An aspartate on a helix of the gammaproteobacterial ribosome hibernation promoting factor stood out in this site, because four consecutive residues of the starting nanobody made hydrogen bonds to it. Around it lay a largely helical surface of charged side chains interspersed with aliphatic ones.

Target sequence: MRIDISGHQMDVTQALRDCVNDKLGKLSKHFEQHLDARVILSVDKLDQKAEATLHTPGKTLYADAIASDMYAAIDLLIDKLDRLVLKQKEKTKDHHRGDSAARSDSFG

Starting nanobody: EVQLVESGGGLVQTGGSLRLSCTASGSLSSFRAMGWYRQVPGTQYELVAGIGRFGSTDYEDSVKGRFTISRDNAKNTLYLQMNSLKPEDTGMYYCAGLLRGSEDLSWGQGTQVTVSS

The predicted pose of the binder on its target:
């Protein structure tokens, strides 16, 4: 996974870069494709915003989160991205069961 | 390996309510995310509601405002409160979770929900 991290109205510290790289890097194993991620961290008054755009060859996925603390915003962003993994997996149950139409009611 | 067991399904009239429970054989903190899926007869599996490790939630548009996902870590139990049920909510409901370090979901066996008109 390639991760591009930038700040808007803020400087991105090495600590923040390490946090994003560690947590987002752990997501890449759940996507079957090469994944590019663009992460933007921004500050507006008291709001800390973390947003991510994940690019795959067939689609682009987006999530954002806001909190009063940037590390909390990143955690909420990761929660949303993990839920995108759940959405991606809604066809995995069909694939696991889908040997053929004649076997759709069979359970092991 | 963590097992998930659903309960709380049944037959209910339109407008009624059910609360589904999903009990894990291990700690729920082992999951990065959990959710409820349903298979409506003649359709693919659909993620109905999801909850993240830090408590954030998301819902399928057709159930927003009617369904509430929650978890009780002390009881190792995930819940789905289903209100204002409609016949189109009929289906087999599955609890599932994404374990840390796993590439696949852990799935329960399912519980049937039938909503009569």
């Amino acid at each position: 996974m390639r991760i591009d991290i930038s700040g808007h109205q803020m400087d991105v510290t090495q600590a923040l870069r390490d946090c994003v790289n560690d947590k987002l890097g752990k997501l890449s194993k759940h996507f079957e494709q090469h994944l590019d991620a663009r992460v933007i961290l921004s500050v507006d008054k008291l709001d800390q915003k973390a947003e991510a755009t994940l690019h795959t060859p067939g689609k682009t996925l987006y999530a954002d989160a806001i909190a009063s603390d940037m590390y909390a915003a990143i955690d909420l962003l990761i929660d949303k991205l993990d839920r995108l993994v759940l959405k991606q997996k809604e066809k995995t149950k069909d694939h696991h069961r889908g040997d053929s139409a004649a076997r759709s009611d069979s359970f092991g | 390996e963590v097992q998930l067991v659903e309960s709380g399904g049944g037959l209910v009239q339109t407008g009624g309510s059910l609360r589904l429970s999903c009990t894990a054989s291990g700690s729920l903190s082992s999951f990065r995310a959990m959710g409820w899926y349903r298979q409506v007869p003649g359709t693919q599996y659909e993620l109905v509601a999801g909850i993240g490790r830090f408590g954030s939630t998301d819902y399928e548009d057709s159930v927003k405002g009617r369904f509430t996902i929650s978890r009780d870590n002390a009881k190792n139990t995930l819940y789905l409160q289903m209100n204002s049920l409609k016949p189109e909510d009929t289906g087999m409901y599955y609890c599932a979770g994404l374990l840390r370090g796993s590439e696949d979901l852990s799935w329960g066996q399912g519980t049937q929900v039938t909503v009569s008109s």

All structures and binding effects were computed rather than measured, and may be mistaken. Numbering runs sequentially along each chain and follows no antibody scheme.

The nanobody's CDR2 loop held that aspartate, Asp79, while CDR1 met target His30, Asp82 and Leu86. CDR3 reached target His30, Val85 and Lys89, and the framework extended the interface to target Lys93. Each candidate carried two swaps in the binder and was compared with the reference, the best design up to that point.

## Positions 50 and 105

When p.Gly50Tyr and p.Leu105Gly were applied, predicted binding went down. In the reference, Gly50 of CDR2 only grazed target Arg83 and Leu86, while Leu105 of CDR3 rested against target Lys89. Glycine could not have supplied that leucine's packing, but the candidate was not placed reliably, and neither swap could be blamed alone.

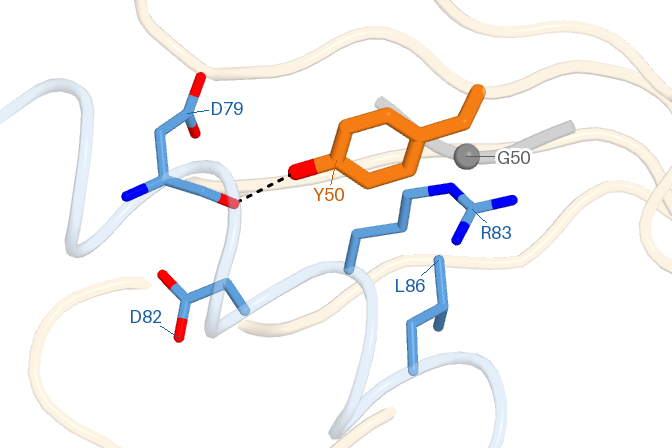
The swap p.Gly50Tyr, with the old residue in gray, the new in orange, and target Asp79, Asp82, Arg83 and Leu86 in blue. Here and below, any dashes link polar atoms that lie close in one sampled model; a bond that most other predictions lack is treated as absent in the text.

## Positions 35 and 103

The pair p.Gly35Tyr and p.Glu103Tyr was flagged for a large predicted loss of affinity. Binder Gly35 had lain just within reach of target Leu86, and the Glu103 backbone had hydrogen-bonded to target Lys89. A ring may not have fitted in place of the glycine, though no dependable structure emerged to show this.

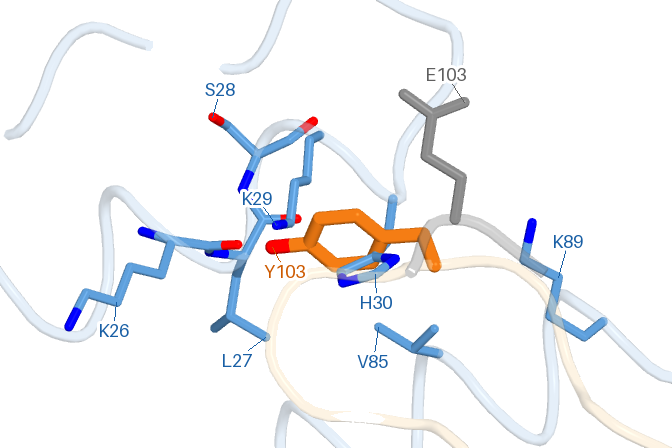
The swap p.Glu103Tyr, laid onto the reference pose, near target Lys29, His30, Val85 and Lys89.

## Positions 52 and 98

Assessed against the target, the candidate with p.Gly52Gln and p.Leu98Met was predicted to bind less strongly than the reference. Binder Gly52 had skirted target Asp79 and Arg83, and Leu98 had covered target His30 and Val85. The new arrangement was uncertain, leaving both a crowded CDR2 and a poorer hydrophobic fit as possible causes.

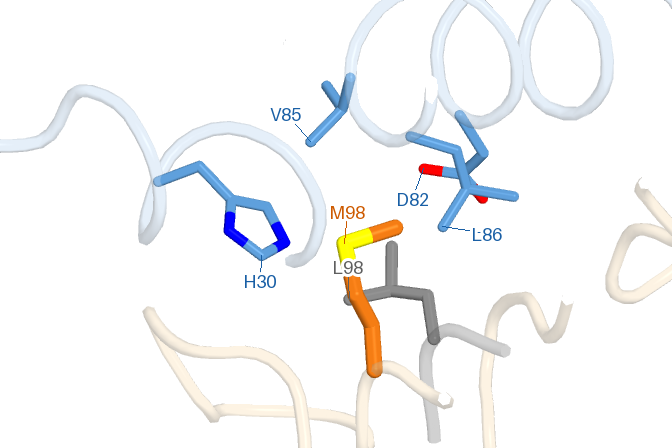
The swap p.Leu98Met beside target His30, Asp82, Val85 and Leu86.

## Positions 32 and 33

With p.Arg32Pro and p.Ala33Asp in CDR1, predicted binding fell steeply. Binder Arg32 had formed a salt bridge with target Asp82 and a hydrogen bond to His30, while Ala33 lay against target Asp82 and Leu86. No trustworthy pose resulted, but removing a positive charge and adding a negative one beside Asp82 plausibly turned attraction into repulsion.

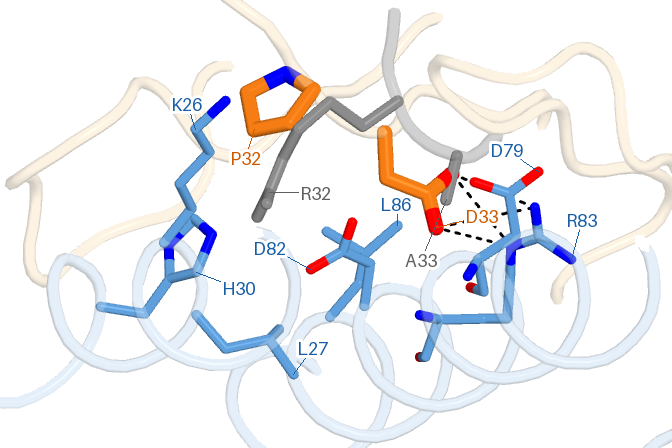
The swaps p.Arg32Pro and p.Ala33Asp near target His30, Asp82 and Leu86.

## Positions 54 and 103

For p.Phe54Tyr and p.Glu103Pro, the prediction was a gain in affinity. Binder Tyr54 kept its predecessor's contacts with target Asp75 and Asp79 and added a hydrogen bond to target Lys23, presumably through its hydroxyl. Pro103 preserved the backbone bond to target Lys89 and may have stiffened CDR3. Elsewhere, binder Ser56 settled against Asp79, and Arg32 lost its hydrogen bond to target His30. Both swaps were carried forward.

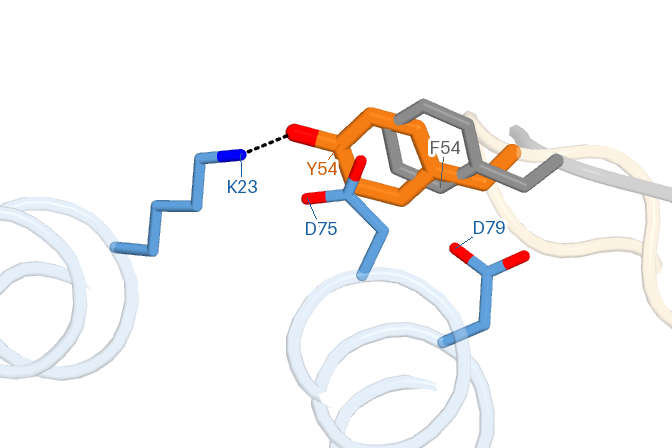
The swap p.Phe54Tyr with target Lys23, Asp75 and Asp79.

## Positions 34 and 51

The candidate bearing p.Met34Ala and p.Ile51Tyr was expected to bind more weakly than the new reference. Before and after, binder position 34 only brushed target Leu86, and position 51 target Arg83, so the contacts did not explain the loss. Both side chains usually point into a nanobody's core, which the swaps may have disturbed.

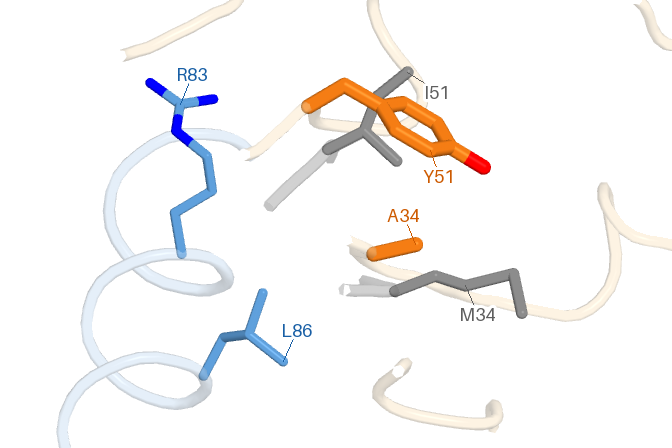
The swaps p.Met34Ala and p.Ile51Tyr with target Arg83 and Leu86.

## Positions 50 and 56

Once p.Gly50Tyr and p.Ser56His were introduced, predicted binding went up. Where glycine had scarcely reached the target, Tyr50 lay across its Asp79, Asp82, Arg83 and Leu86 and hydrogen-bonded to the backbone of Asp79 and Arg83. Binder His56 gave up serine's side-chain bond to Asp79, kept the backbone one, and spread onto target Leu76 and Lys80. Binder Leu105 also gained contact with Leu86.

Both swaps entered the reference. The same tyrosine had fared poorly alongside p.Leu105Gly, which suggested that the earlier loss arose from that partner or from the different background.

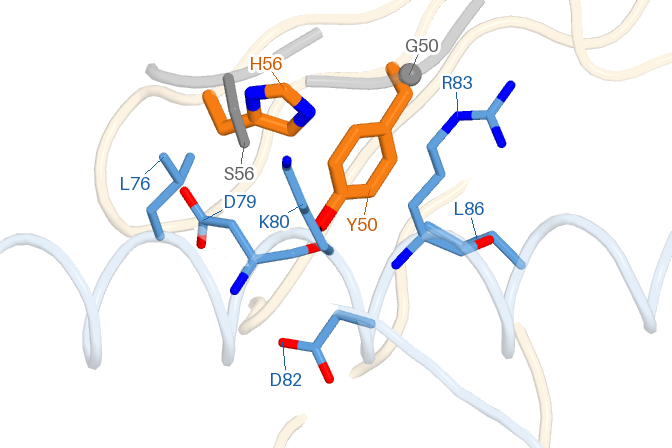
The swaps p.Gly50Tyr and p.Ser56His with target Leu76, Asp79, Lys80, Asp82, Arg83 and Leu86.

## Positions 50 and 102

A large loss of affinity was forecast for p.Tyr50Glu with p.Ser102Asn. Glutamate replaced the ring with a negative charge where target Asp79 and Asp82 would probably repel it. Binder Ser102 had made a backbone hydrogen bond to target His30, but the new model was too uncertain to show whether this survived.

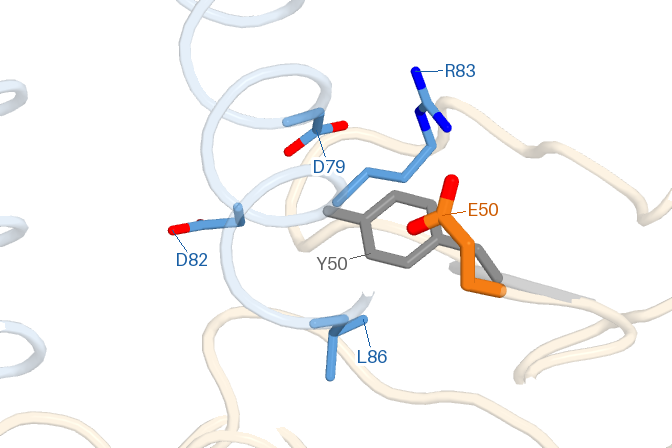
The swap p.Tyr50Glu near target Asp79, Asp82, Arg83 and Leu86.

## Positions 50 and 103

The candidate with p.Tyr50Ile and p.Pro103Asn was computed to bind far less strongly than the reference, and it found no convincing position on the target. Branched isoleucine lacked the flat face that tyrosine had presented to the helix, while asparagine may have loosened the backbone that bonded to target Lys89.

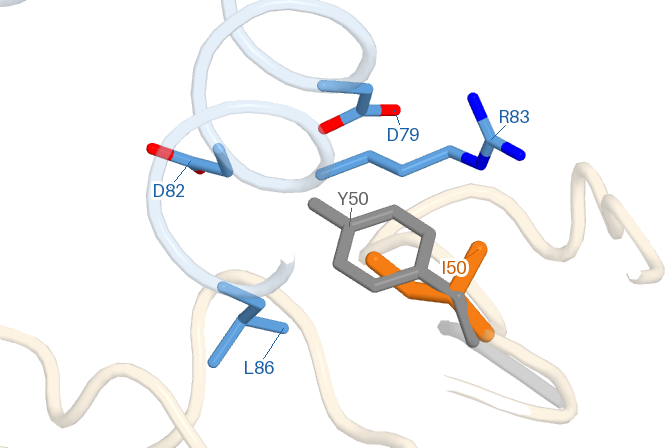
The swap p.Tyr50Ile near target Asp79, Asp82, Arg83 and Leu86.

## Positions 50 and 100

Applying p.Tyr50Trp and p.Arg100Ile lowered predicted binding. Trp50 still met target Asp79, Arg83 and Leu86 but lost Asp82 and both hydrogen bonds. Binder His56 also parted from target Lys80, and binder Leu105 from Leu86. Position 100 made no lasting contact in either form, so an oversized ring was a plausible explanation.

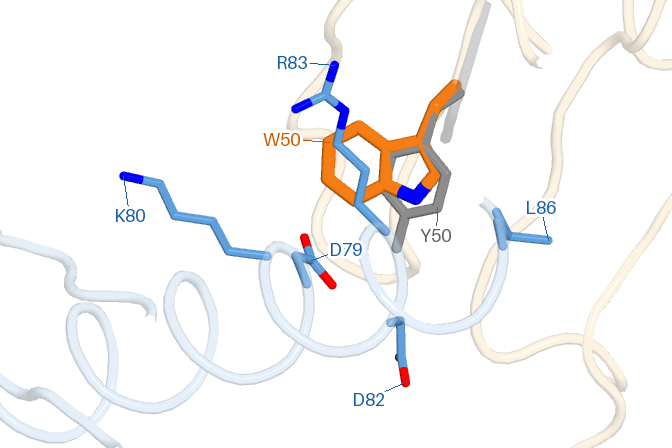
The swap p.Tyr50Trp with target Asp79, Lys80, Asp82, Arg83 and Leu86.

## Positions 50 and 99

The swaps p.Tyr50Gly and p.Leu99Glu were flagged for a predicted drop in affinity. Returning to glycine removed every stable contact at position 50, and binder Leu105 no longer reached target Leu86. Glu99, like the leucine before it, only skimmed target His30. The missing ring was the likelier cause, although the added charge could have contributed.

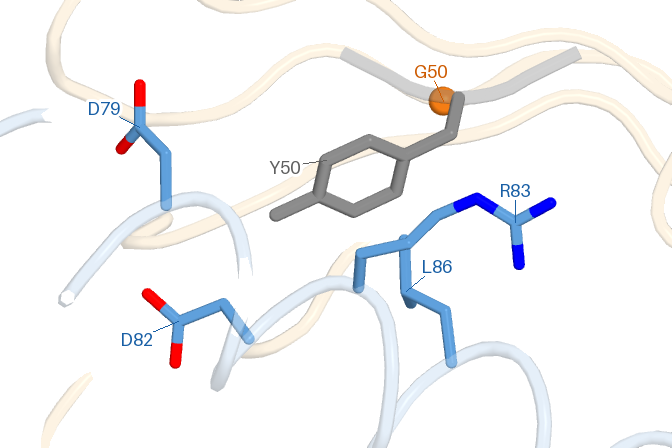
The swap p.Tyr50Gly with target Asp79, Asp82, Arg83 and Leu86.

## Positions 50 and 99 revisited

Carrying p.Tyr50Ile and p.Leu99Tyr, the next candidate was predicted to bind much more weakly than the reference. Ile50 met target Arg83, Leu86 and Lys87 but neither aspartate, and Tyr99 found no stable partner. The binder shifted, gaining contacts that included Tyr54 with target Leu76, while its Arg32 lost target His30 and its Leu47 lost target Leu86. Two large losses with different partners now cast suspicion on isoleucine at position 50.

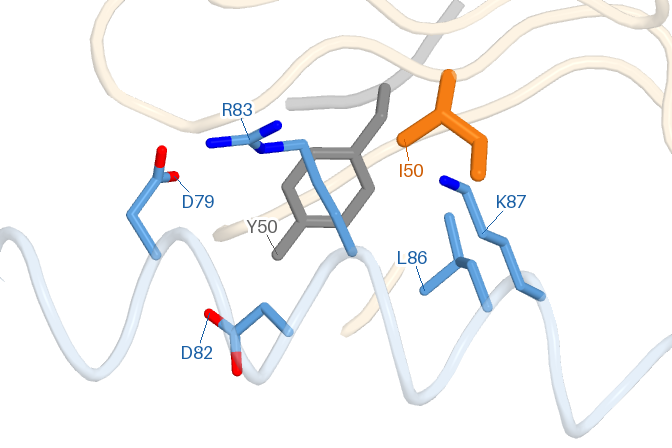
The swap p.Tyr50Ile with target Asp79, Asp82, Arg83, Leu86 and Lys87.

## Positions 50 and 101

When p.Tyr50His and p.Gly101Asn were applied, predicted binding stayed about level. His50 retained the hydrogen bond to the backbone of target Asp79 and packed against Arg83 and Leu86, while Asn101 lost glycine's faint contact with target Lys29 and His30. Binder Leu47 gained target Lys87 as binder Leu105 lost Leu86. A smaller aromatic ring thus seemed adequate, but the reference was retained.

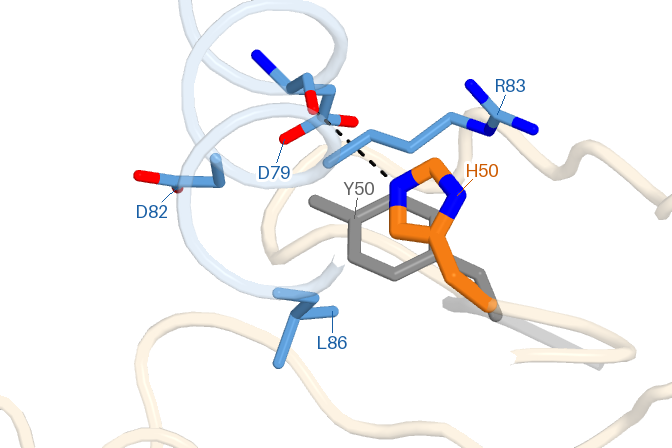
The swap p.Tyr50His with target Asp79, Asp82, Arg83 and Leu86.

## Positions 98 and 105

For p.Leu98Tyr with p.Leu105Tyr, the prediction was a severe loss of affinity. Tyr98 kept target Val85 and exchanged His30 for packing and a hydrogen bond at target Leu86, while Tyr105 still touched target Leu86 and Lys89. These contacts did not account for so large a fall; two bulky rings may have strained a space suited to leucines.

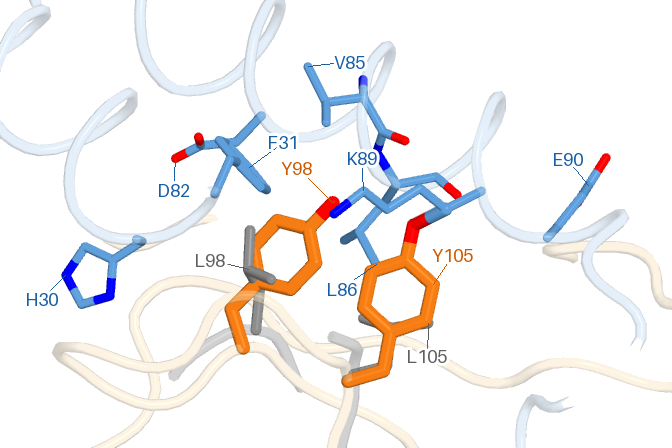
The swaps p.Leu98Tyr and p.Leu105Tyr with target His30, Val85, Leu86 and Lys89.

## Positions 32 and 52

The candidate combining p.Arg32Asn and p.Gly52Ser was expected to bind far less tightly than the reference. Its pose was unresolved, but neutral asparagine could not have replaced the salt bridge to target Asp82. Serine may also have crowded the CDR2 turn, where glycine had sat at the edge of target Asp79.

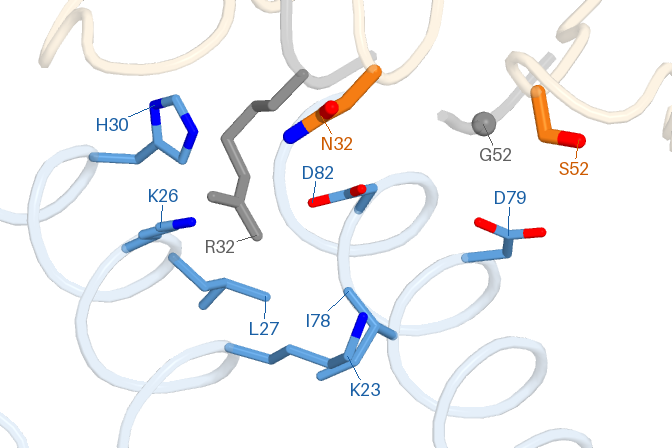
The swaps p.Arg32Asn and p.Gly52Ser near target His30, Asp79 and Asp82.

## Positions 52 and 53

With p.Gly52Lys and p.Arg53Tyr, predicted binding dropped sharply, and no reliable complex was obtained. Binder Arg53 had bonded to target Asp79 through its backbone, as tyrosine could in principle have done. Although lysine complemented that aspartate in charge, its bulk may have distorted the loop, in keeping with the other losses involving Gly52.

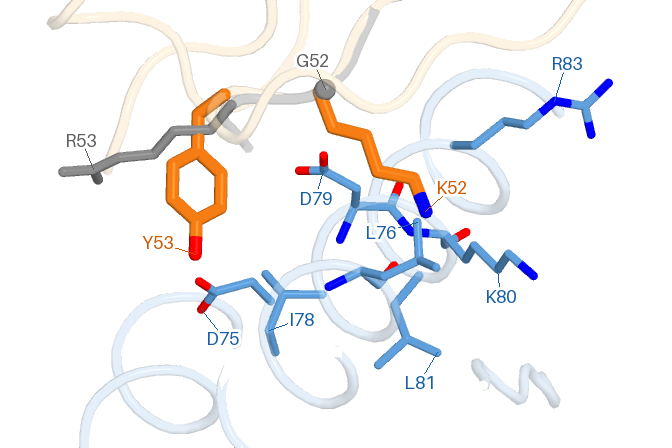
The swaps p.Gly52Lys and p.Arg53Tyr, laid onto the reference pose, near target Asp75, Asp79 and Arg83.

## Positions 50 and 100 revisited

The pair p.Tyr50Phe and p.Arg100Ser was flagged for a predicted gain in affinity. Phe50 lost both of tyrosine's hydrogen bonds yet still covered target Asp79, Asp82, Arg83 and Leu86, suggesting that the ring mattered more than the hydroxyl. Binder Tyr45 gained contact with target Glu90. Ser100 had no persistent partner, though removing a positive charge near a lysine-rich surface may have helped. Both swaps were kept.

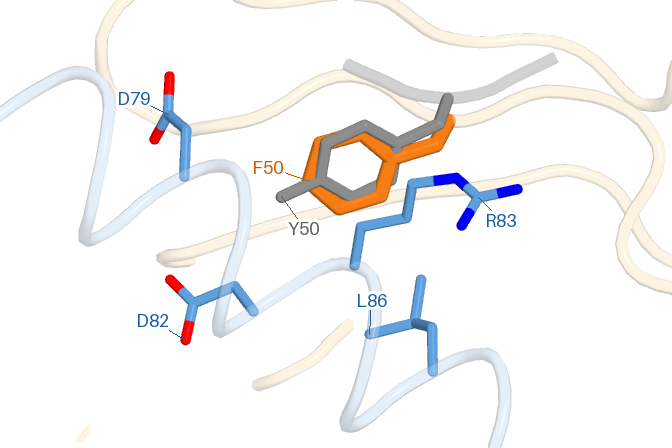
The swap p.Tyr50Phe with target Asp79, Asp82, Arg83 and Leu86.

## What the predictions favored

This last candidate was the best overall and was predicted to bind far better than the start, from which it differed by p.Gly50Phe, p.Phe54Tyr, p.Ser56His, p.Arg100Ser and p.Glu103Pro.

Final nanobody: EVQLVESGGGLVQTGGSLRLSCTASGSLSSFRAMGWYRQVPGTQYELVAFIGRYGHTDYEDSVKGRFTISRDNAKNTLYLQMNSLKPEDTGMYYCAGLLSGSPDLSWGQGTQVTVSS

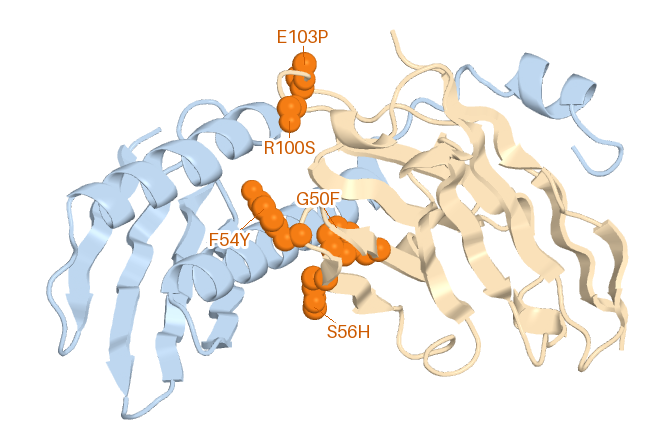
The final complex, with the target in pale blue, the binder in pale orange, and side chains that differ from the start as orange spheres.

The predictions favored a binder that held target Asp79 with the backbone of residues 53 to 56, with Tyr54 and His56 extending the packing to either side. Position 50 was best served by a moderately sized aromatic ring, with phenylalanine in the leading design and tyrosine and histidine behind it. Binder Arg32 supplied a positive charge for target Asp82, Leu98 and Leu105 covered the patch around target Val85 and Leu86, and Pro103 presented its backbone to target Lys89. In the framework, Asp58 and Glu60 paired with target Arg83 and Lys87, while Tyr37, Tyr45, Leu47 and Trp107 lined the target from Leu86 to His95.

Because swaps always came in pairs, each preference remained an inference. With that caution, the predictions argued against replacing binder Arg32, placing acids beside target Asp79 and Asp82, enlarging binder Gly35 or Gly52, disturbing Met34 and Ile51, exchanging Leu98 and Leu105 for tyrosines, or using glycine, isoleucine or tryptophan at position 50.